Engineer: The target is a valyl-tRNA synthetase tRNA-binding arm domain-containing protein from Phocaeicola vulgatus, and the stretch used may be just one domain of it. The binder is a nanobody of 124 residues.
Target sequence: MTGYINRQNENLLDNIIDRIEYFKGFISKIEEKLKNDSFINKAPESIIKREKQKLEDSKSQLLLLQEKMRTITNE
Starting nanobody sequence: QVQLQESGGGLVQAGGSLRLSCTVSGRTRGIYILGWFRQAAGKGREFVAAMYVYLDSTYHTDSVKGRFTISKDSAKNTMYLQMNSLKPEDTAVYYCAHSKDLQRPDEPEYYANWGQGTQVTVSS

The predicted pose of the binder on its target:
Amino acid sequence: MTGYINRQNENLLDNIIDRIEYFKGFISKIEEKLKNDSFINKAPESIIKREKQKLEDSKSQLLLLQEKMRTITNE
Amino acid sequence: QVQLQESGGGLVQAGGSLRLSCTVSGRTRGIYILGWFRQAAGKGREFVAAMYVYLDSTYHTDSVKGRFTISKDSAKNTMYLQMNSLKPEDTAVYYCAHSKDLQRPDEPEYYANWGQGTQVTVSS
């Protein structure tokens, strides 16, 4: 178990942090767009639906990354 | 290189509410924990609440559970402590701090940088 938390896990954690920050930023931008009245009222329905799907997919990816981080750090 | 600034303190009657803010500036990558501590006159610093920044999980000391809520606004780099149902025993200087250590969010020695503090006074 001791070798399980080593330099490889530190590099993995750095990668996970980078990806978490990326998805949090991406989610924030989509949420901001979906709250914008001009966008919601003027954009085609198909574009709005794609943004909502990207939001849900990104939230799912974020949750998976956060669980992976918990597994690594709770060791 | 990380700076923390608290605001939102003041005088409030028992049962009232306050929201404290902690604005974080500088290099924030690798800050794993943001925490709130308080120090009453003549006492040491007491853990109040903390947030694991990347995981979004939160922890509160027992005496504030249900009354205080920690949250953040990442766009503003600001952490909040919403304090409801305030009691005279909550009177203290409130500090925010950050940690680059994933362990022991309730231990002040694991926190690196501290804000200057904001006074909260709850009158009976």
């Amino acid at each position: 178990m001791t070798g399980y938390i080593n330099r490889q896990n530190e590099n993995l954690l750095d990668n996970i942090i980078d990806r978490i920050e990326y998805f949090k930023g991406f989610i924030s931008k989509i949420e901001e767009k979906l709250k914008n009245d001009s966008f919601i009222n003027k954009a085609p329905e198909s574009i709005i639906k794609r943004e909502k799907q990207k939001l849900e997919d990104s939230k799912s990816q974020l949750l998976l990354l956060q669980e992976k981080m918990r597994t690594i750090t709770n060791e | 290189q990380v700076q923390l600034q608290e605001s939102g303190g003041g005088l409030v009657q028992a049962g009232g509410s306050l929201r404290l803010s902690c604005t974080v500036s500088g290099r924030t990558r690798g800050i794993y924990i943001l925490g709130w501590f308080r120090q009453a006159a003549g006492k040491g610093r007491e853990f109040v609440a903390a947030m694991y920044v990347y995981l979004d999980s939160t922890y509160h000391t027992d005496s504030v559970k249900g009354r205080f809520t920690i949250s953040k606004d990442s766009a503003k780099n600001t952490m909040y402590l919403q304090m409801n149902s305030l009691k005279p025993e909550d009177t203290a200087v409130y500090y925010c701090a950050h940690s680059k250590d994933l362990q022991r969010p309730d231990e002040p020695e694991y926190y690196a940088n501290w804000g200057q503090g904001t006074q909260v006074t709850v009158s009976s």
Which part of the target does the nanobody face?

Analyst: Mostly a helical surface. Target residues Leu13, Ile17, Ile20 and Met69 offer a greasy patch, and charged or polar residues surround it: Asp14, Asp18, Glu21, Lys24, Gln66, Arg70, Thr73 and, in a loop, Glu75. The binder's CDR1 and CDR2 supply most of the modelled contacts, with a small share from CDR3. Binder numbers simply count along the chain. Structures and outcomes here are all computed: "better" or "worse" means a predicted interface, not a measured affinity, and real binding is unknown.

Engineer: The starting design is the current lead, then. Round 1 is Tyr32→Val + Val53→Ile + Tyr54→Phe. In CDR1, Tyr32 packs against target Ile17 and Met69. In CDR2, Val53 makes a backbone hydrogen bond to Lys24. Tyr54 covers Ile17, Ile20, Glu21 and Met69, hydrogen-bonds to Glu21, and reaches Lys24 and Gln66 through its backbone. Is predicted binding preserved, improved or reduced?

Analyst: Reduced, by a large margin, so the starting design remains the current lead. The model finds no placement of this variant it can trust, which leaves no new contacts to read. One likely factor is that Phe54 has no hydroxyl with which to keep the hydrogen bond to Glu21, but the three changes can't be separated.

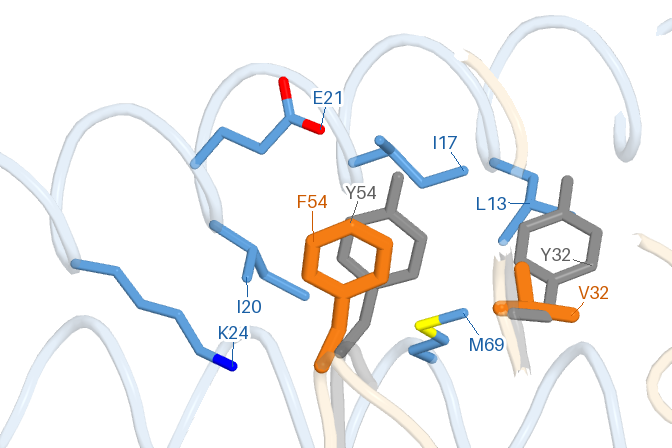
Tyr32→Val and Tyr54→Phe, laid onto the earlier design's pose, near target Ile17, Ile20, Glu21, Lys24 and Met69; old side chains are gray, new ones orange and target residues blue. In every panel, a dashed line is a polar contact in that particular model; the text goes by what most predictions agree on, which may be fewer bonds.

Engineer: Round 2 starts from the same lead: Tyr32→Ser + Val53→Gly + Leu55→Ile. Tyr32 and Val53 have the roles just described, and Leu55, also in CDR2, packs against target Gln66, Met69 and Arg70. Rate the set: helps, hurts or neutral?

Analyst: Hurts, and badly, in the prediction. The lead is unchanged. No dependable docking emerges, so the fate of each contact is unknown. Ser32 is small and polar, probably a poor stand-in for an aromatic ring beside Ile17 and Met69. Which change matters most stays open.

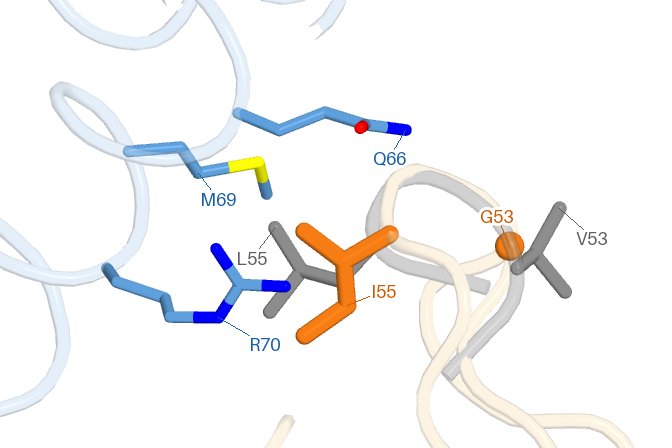
Val53→Gly and Leu55→Ile, laid onto the earlier design's pose, near target Gln66, Met69 and Arg70.

Engineer: Round 3 is Arg29→Phe + Leu55→Pro + Leu102→Ile. Arg29, in CDR1, forms a salt bridge with target Asp18, hydrogen-bonds to the backbone of Asp14 and packs on Ile17. Leu55 lies over Gln66, Met69 and Arg70, while Leu102, in CDR3, rests against Thr73. Should this combination be avoided?

Analyst: Yes, predicted binding drops steeply, and the starting design is kept. The modelled complex is too uncertain to show what the new residues touch. Phe29 carries no charge, so it can't pair with Asp18; that plausibly contributes, alongside whatever the other two changes do.

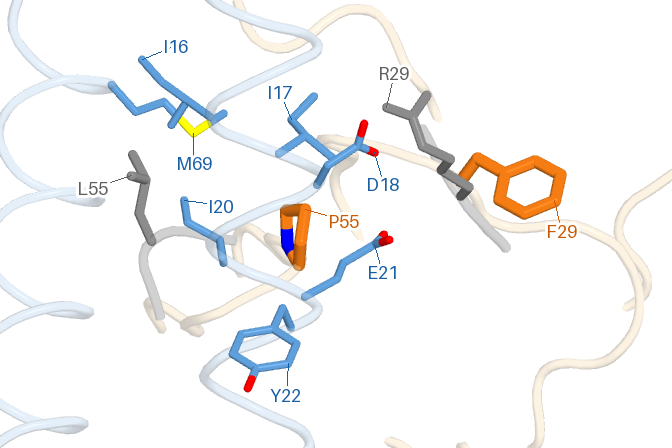
Arg29→Phe and Leu55→Pro, laid onto the earlier design's pose, near target Ile17, Asp18, Ile20, Glu21 and Met69.

Engineer: Round 4 stays within CDR2: Tyr54→Ile + Leu55→Lys + Asp56→His. Tyr54 spans the greasy patch and bonds to Glu21, and Leu55 packs beside Arg70. Asp56 forms a salt bridge with target Lys24 and a hydrogen bond to Gln66. Does predicted binding hold, improve or fall?

Analyst: It falls a long way, and the lead stands. The prediction offers no reliable arrangement of the two chains. Lys55 would bring a positive charge to a spot near target Arg70, which is likely unfavorable, though the neighboring changes could matter as much.

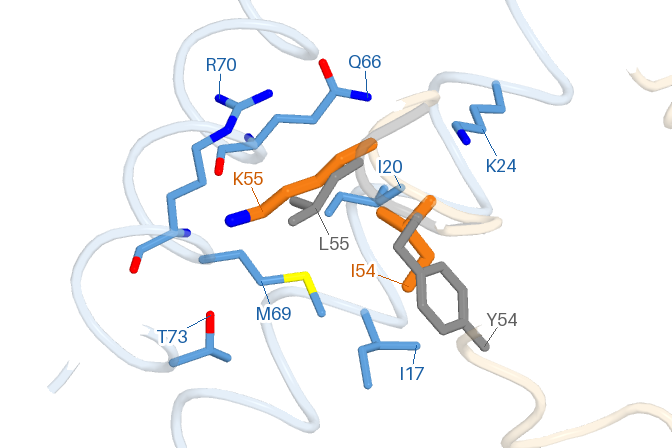
Tyr54→Ile and Leu55→Lys, laid onto the earlier design's pose, near target Ile17, Ile20, Lys24, Gln66, Met69 and Arg70.

Engineer: Round 5 is Arg29→His + Tyr54→Gln + Leu102→Thr. The old residues are the Arg that pairs with Asp18, the Tyr that packs across Ile17, Ile20 and Met69 and bonds to Glu21, and the Leu against Thr73. Helps, hurts or neutral?

Analyst: Hurts, again by a large computed margin; nothing is carried forward. The new side chains have no trustworthy position at the target. Gln54 is polar but lacks an aromatic ring, so it probably covers the greasy patch less well. The other two changes may share the blame.

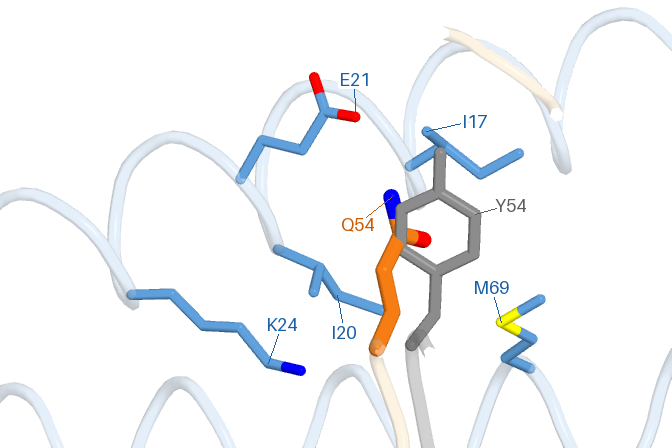
Tyr54→Gln, laid onto the earlier design's pose, near target Ile17, Ile20, Glu21, Lys24 and Met69.

Engineer: Round 6 is Arg29→Lys + Ile33→Asn + Leu102→Ile. Arg29 has its salt bridge to Asp18 and its bond to the Asp14 backbone, and Leu102 touches Thr73. Ile33, in CDR1, has no steady contact with the target. Is this a set to avoid?

Analyst: Yes, the modelled interface is far weaker, and the lead doesn't move. Its contacts can't be assigned. Lys29 keeps the positive charge, so loss of charge can't be the explanation here. The contacts don't show which change does the damage.

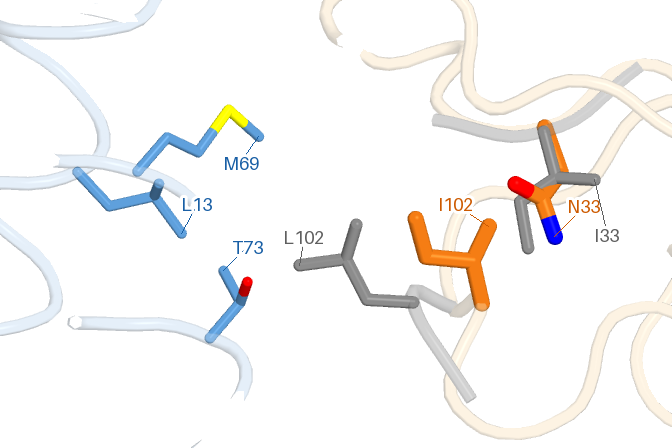
Ile33→Asn and Leu102→Ile, laid onto the earlier design's pose, near target Leu13, Met69 and Thr73.

Engineer: Round 7 is Tyr54→Ile + Asp56→Asn + Leu102→Tyr. Tyr54 has its broad packing and the Glu21 bond, Asp56 pairs with Lys24 and bonds to Gln66, and Leu102 sits by Thr73. Is predicted binding preserved, improved or reduced?

Analyst: Reduced, heavily, with the starting design still in front. The prediction doesn't commit to a way of binding. Asn56 is close in size to Asp but neutral, so the salt bridge to Lys24 can't form. That is a reasonable suspect, not an isolated cause.

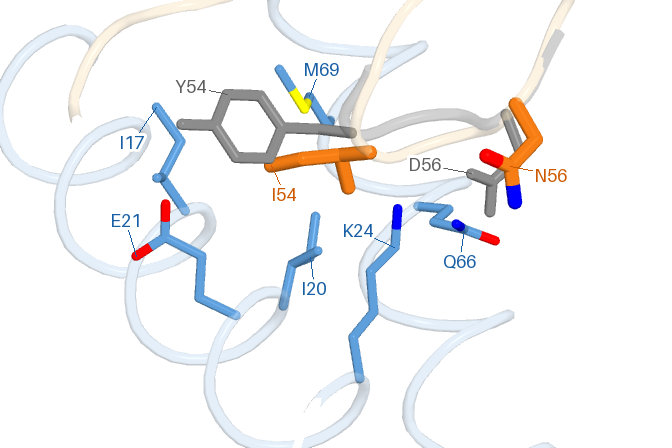
Tyr54→Ile and Asp56→Asn, laid onto the earlier design's pose, near target Ile17, Ile20, Glu21, Lys24, Gln66 and Met69.

Engineer: Round 8 is Val53→Ile + Tyr54→His + Asp56→Gly. Val53 contributes its backbone bond to Lys24, Tyr54 its packing and the Glu21 bond, and Asp56 its salt bridge to Lys24. How do you rate it?

Analyst: It hurts, with a large predicted loss, so the lead is retained. No firm contacts can be listed for the replacements. Gly56 has no side chain to offer Lys24 or Gln66, which probably costs something, but His54 and Ile53 arrive at the same time.

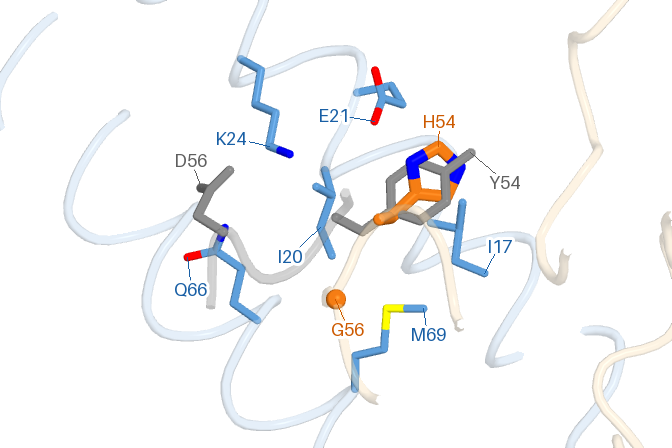
Tyr54→His and Asp56→Gly near target Ile17, Ile20, Glu21, Lys24, Gln66 and Met69.

Engineer: Round 9 is Tyr32→His + Asp56→Tyr + Leu102→Tyr. Tyr32 packs on Ile17 and Met69, Asp56 holds Lys24 and Gln66, and Leu102 leans on Thr73. Should these changes be avoided together?

Analyst: Yes, together they cut predicted binding sharply, and the lead carries on unaltered. Where the new side chains would settle is unclear. Tyr56 lacks the negative charge that pairs with Lys24, a likely part of the loss that can't be split from the rest.

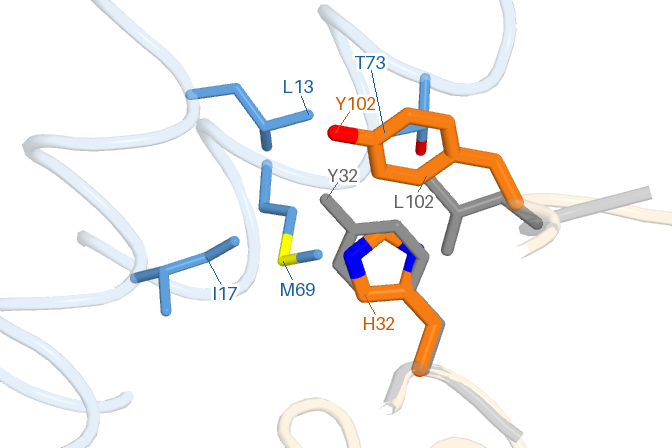
Tyr32→His and Leu102→Tyr, laid onto the earlier design's pose, near target Leu13, Ile17, Met69 and Thr73.

Engineer: Round 10 is Tyr32→Phe + Tyr54→Asn + Leu55→Ile. Tyr32 touches Ile17 and Met69, Tyr54 covers the patch and bonds to Glu21, and Leu55 packs on Gln66, Met69 and Arg70. Does predicted binding rise, fall or hold?

Analyst: It falls far below the lead, which stays put. The computed complex gives no usable contact map. Asn54 is smaller than Tyr and has no ring, so it likely leaves much of the greasy patch uncovered. Phe32 can't be judged from this mixture.

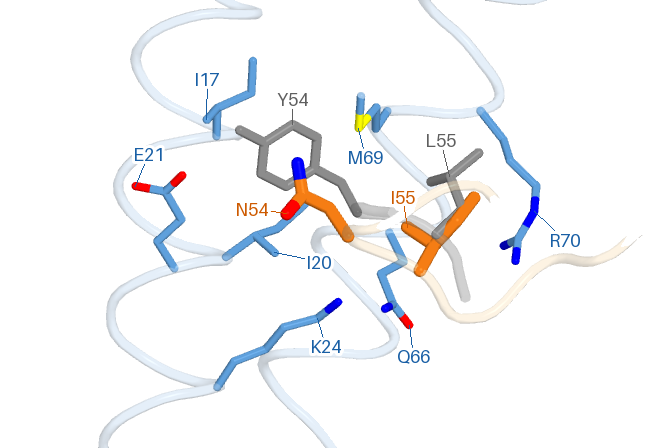
Tyr54→Asn and Leu55→Ile, laid onto the earlier design's pose, near target Ile17, Ile20, Glu21, Lys24, Gln66, Met69 and Arg70.

Engineer: Round 11 is Val53→Tyr + Leu55→Ser + Asp56→Trp. Val53 bonds to Lys24 through its backbone, Leu55 packs on Met69 and its neighbors, and Asp56 makes the Lys24 salt bridge. Helps, hurts or neutral?

Analyst: Hurts, by a wide predicted margin; the lead is the same. The model leaves the binder's position unresolved. Ser55 is smaller and more polar than Leu, so it probably gives up packing against Met69. Trp56 also removes a charge, and the two effects are entangled.

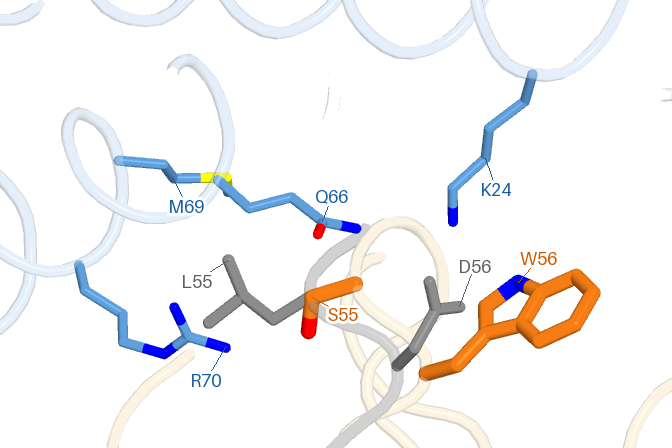
Leu55→Ser and Asp56→Trp, laid onto the earlier design's pose, near target Lys24, Gln66, Met69 and Arg70.

Engineer: Round 12 is Leu55→Phe + Asp56→Ile + Leu102→Val. Leu55 has its packing on Gln66, Met69 and Arg70, Asp56 its links to Lys24 and Gln66, and Leu102 its contact with Thr73. Is this one to avoid?

Analyst: Yes, the predicted drop is large, and none of it is adopted. No credible set of contacts comes out. Ile56 puts a greasy, uncharged side chain where Asp pairs with Lys24, which is probably a poor exchange. Phe55 and Val102 remain untested on their own.

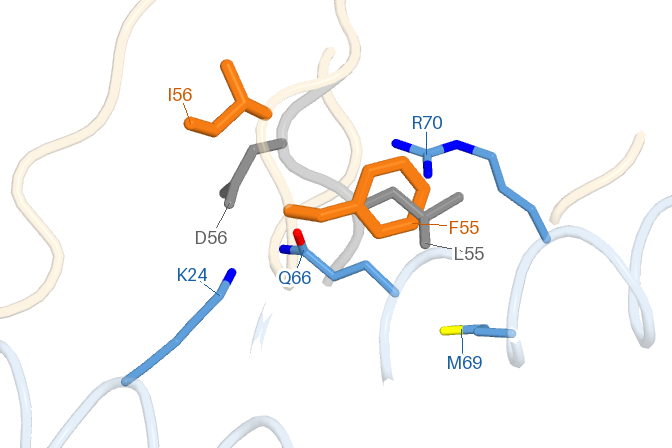
Leu55→Phe and Asp56→Ile, laid onto the earlier design's pose, near target Lys24, Gln66, Met69 and Arg70.

Engineer: Round 13 is Arg29→Asn + Tyr54→Asn + Asp56→Met. Arg29 pairs with Asp18, Tyr54 packs on the patch and bonds to Glu21, and Asp56 pairs with Lys24. Is predicted binding preserved, improved or reduced?

Analyst: Reduced, and severely; the current lead holds its place. The way the two proteins would meet is left undecided. Asn29 and Met56 are both uncharged, so two salt bridges lose a partner at once, a plausible reason for the loss.

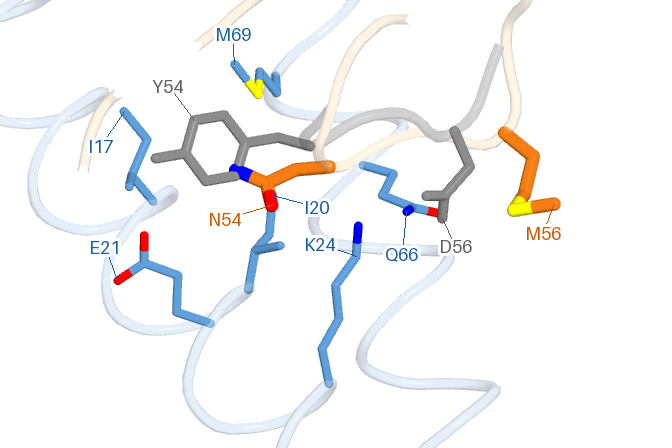
Tyr54→Asn and Asp56→Met, laid onto the earlier design's pose, near target Ile17, Ile20, Glu21, Lys24, Gln66 and Met69.

Engineer: Round 14 is Arg29→Met + Tyr54→Val + Leu102→Ile. The same Arg and Tyr contacts are at stake, along with the Leu102 contact at Thr73. Your rating?

Analyst: Hurts, with another large computed decline, so the lead is untouched. Contacts for the new residues can't be stated. Val54 is greasy but small and ringless, and can't hydrogen-bond to Glu21 through its side chain. That probably matters, as may the charge lost with Met29.

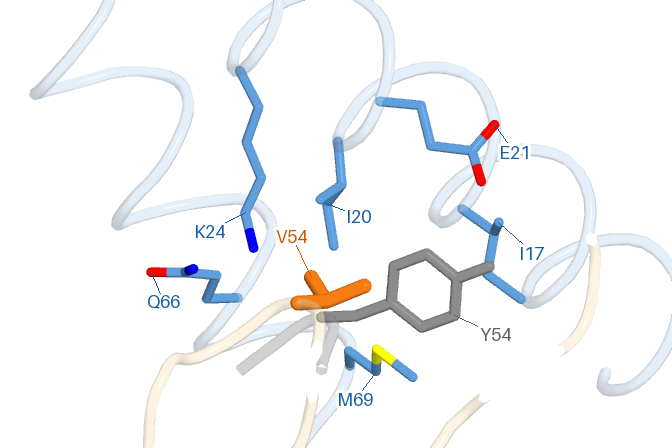
Tyr54→Val, laid onto the earlier design's pose, near target Ile17, Ile20, Glu21, Lys24, Gln66 and Met69.

Engineer: Round 15 is Arg29→Tyr + Tyr32→Ile + Tyr54→Leu. Arg29 reaches Asp14, Ile17 and Asp18, Tyr32 packs on Ile17 and Met69, and Tyr54 spans the patch and bonds to Glu21. Should the set be avoided?

Analyst: Yes, predicted binding is much poorer, and the starting design is still the lead. The calculation yields no binding arrangement worth reading. Ile32 and Leu54 stay greasy but drop two aromatic rings, and Tyr29 drops a charge. Any of these may contribute.

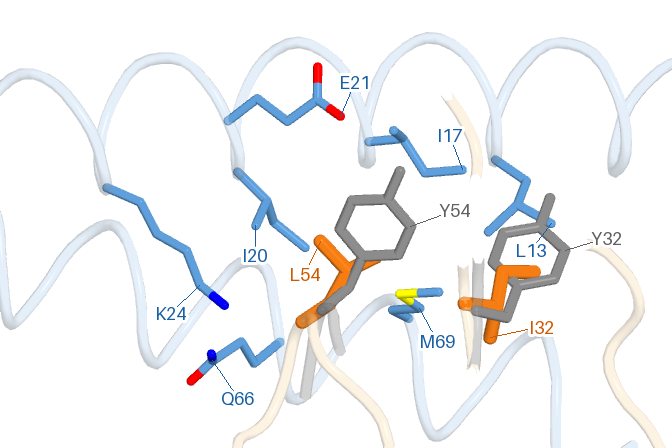
Tyr32→Ile and Tyr54→Leu, laid onto the earlier design's pose, near target Leu13, Ile17, Ile20, Glu21, Lys24, Gln66 and Met69.

Engineer: Round 16 is Tyr32→Phe + Tyr52→Asn + Asp106→Pro. Tyr32 packs on Ile17 and Met69. Tyr52, in CDR2, and Asp106, in CDR3, have no steady contact with the target. Is predicted binding preserved, improved or reduced?

Analyst: Improved, plainly, so all three changes are carried forward in a new current lead. Phe32 still packs on Ile17 and Met69, Asn52 just grazes target Glu75, and Pro106 makes no steady contact. Phe probably suits this greasy spot because it keeps the ring without the polar hydroxyl. The gain still belongs to the set, since no change is tested alone.

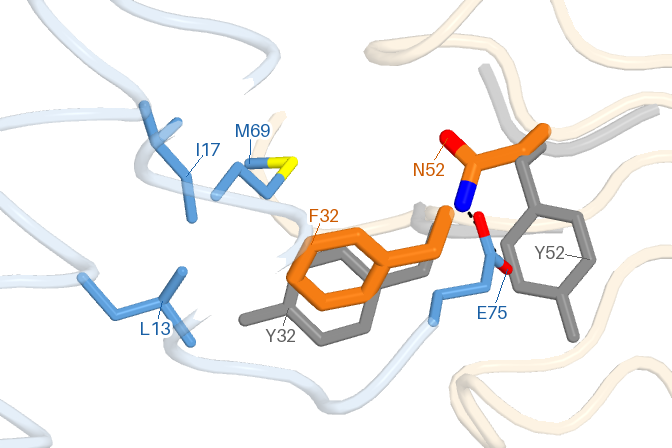
Tyr32→Phe and Tyr52→Asn near target Leu13, Ile17, Met69 and Glu75.

Engineer: Round 17 builds on that lead: Asp101→Asn + Leu102→Asp + Pro105→Arg, all in CDR3. Leu102 packs on Thr73, while Asp101 and Pro105 have no steady target contact. Helps, hurts or neutral?

Analyst: Helps, a plain predicted gain, and the three changes join the current lead. Asp102 still packs on Thr73, and Asn101 and Arg105 stay free of steady contact. Elsewhere, the retained Phe32 now also packs on Leu13. That extra greasy contact may help, but the contacts don't otherwise explain the gain or single out a change.

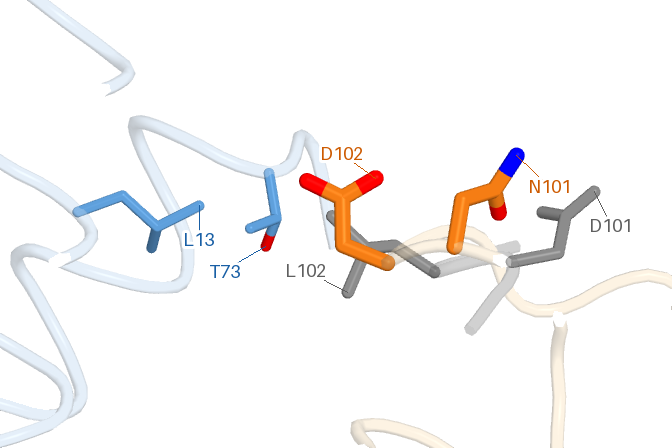
Asp101→Asn and Leu102→Asp near target Leu13 and Thr73.

Engineer: Which design is the overall best, and how does it compare with the start?

Analyst: The one from round 17, carrying six changes. It is predicted to be far better than the starting design, with a confident modelled interface. Arg29 now forms salt bridges with both Asp14 and Asp18, Leu55 also touches Glu75, and the unchanged Ser57 hydrogen-bonds to Glu75.
Best design sequence: QVQLQESGGGLVQAGGSLRLSCTVSGRTRGIFILGWFRQAAGKGREFVAAMNVYLDSTYHTDSVKGRFTISKDSAKNTMYLQMNSLKPEDTAVYYCAHSKNDQRRPEPEYYANWGQGTQVTVSS

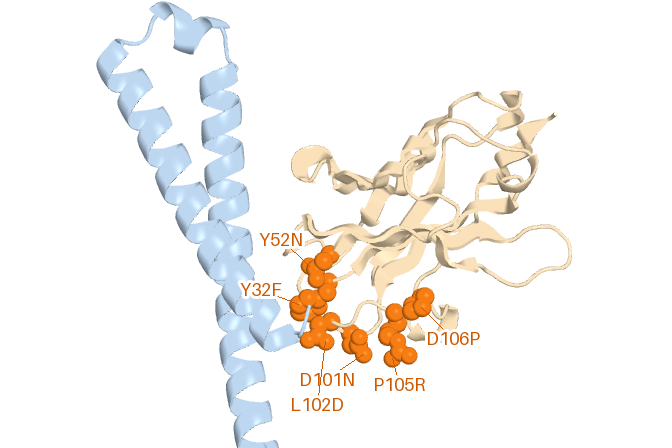
The whole final complex, with the target pale blue, the binder pale orange, and the side chains that differ from the start shown as orange spheres.

Engineer: What does this target want from a binder?

Analyst: The predictions favor leaving four binder positions alone: Arg29, Tyr54, Leu55 and Asp56. Every round that falls changes at least one of them, and both rounds that gain change none. No round tests one alone, so this is a strong pattern, not proof for each residue.

The chemistry fits. Position 29 wants a positive charge facing target Asp14 and Asp18, and Arg is the safe choice, since Lys appears only in a losing set. Position 54 wants Tyr, whose ring covers Ile17, Ile20 and Met69 while its side chain bonds to Glu21; Phe, His, Asn, Gln, Ile, Leu and Val all sit in losing sets. Position 55 favors Leu against Met69, and position 56 favors a negative charge for Lys24.

Position 32 appears to want a flat, greasy ring. Phe features in both gains, and its one losing round also alters 54 and 55. Val53 is best left as it is, though its listed contact runs through the backbone, so the side chain's role is unclear. Position 102 looks more tolerant: Asp works in the best design, and the losing replacements there always come with a change at 29, 54, 55 or 56.

What to avoid, then, is stripping charge from 29 or 56, shrinking or flattening the chemistry at 54, or altering several of these core contacts at once. The predicted gains come from changes around that core, at 32, 52, 101, 102, 105 and 106, and only as sets.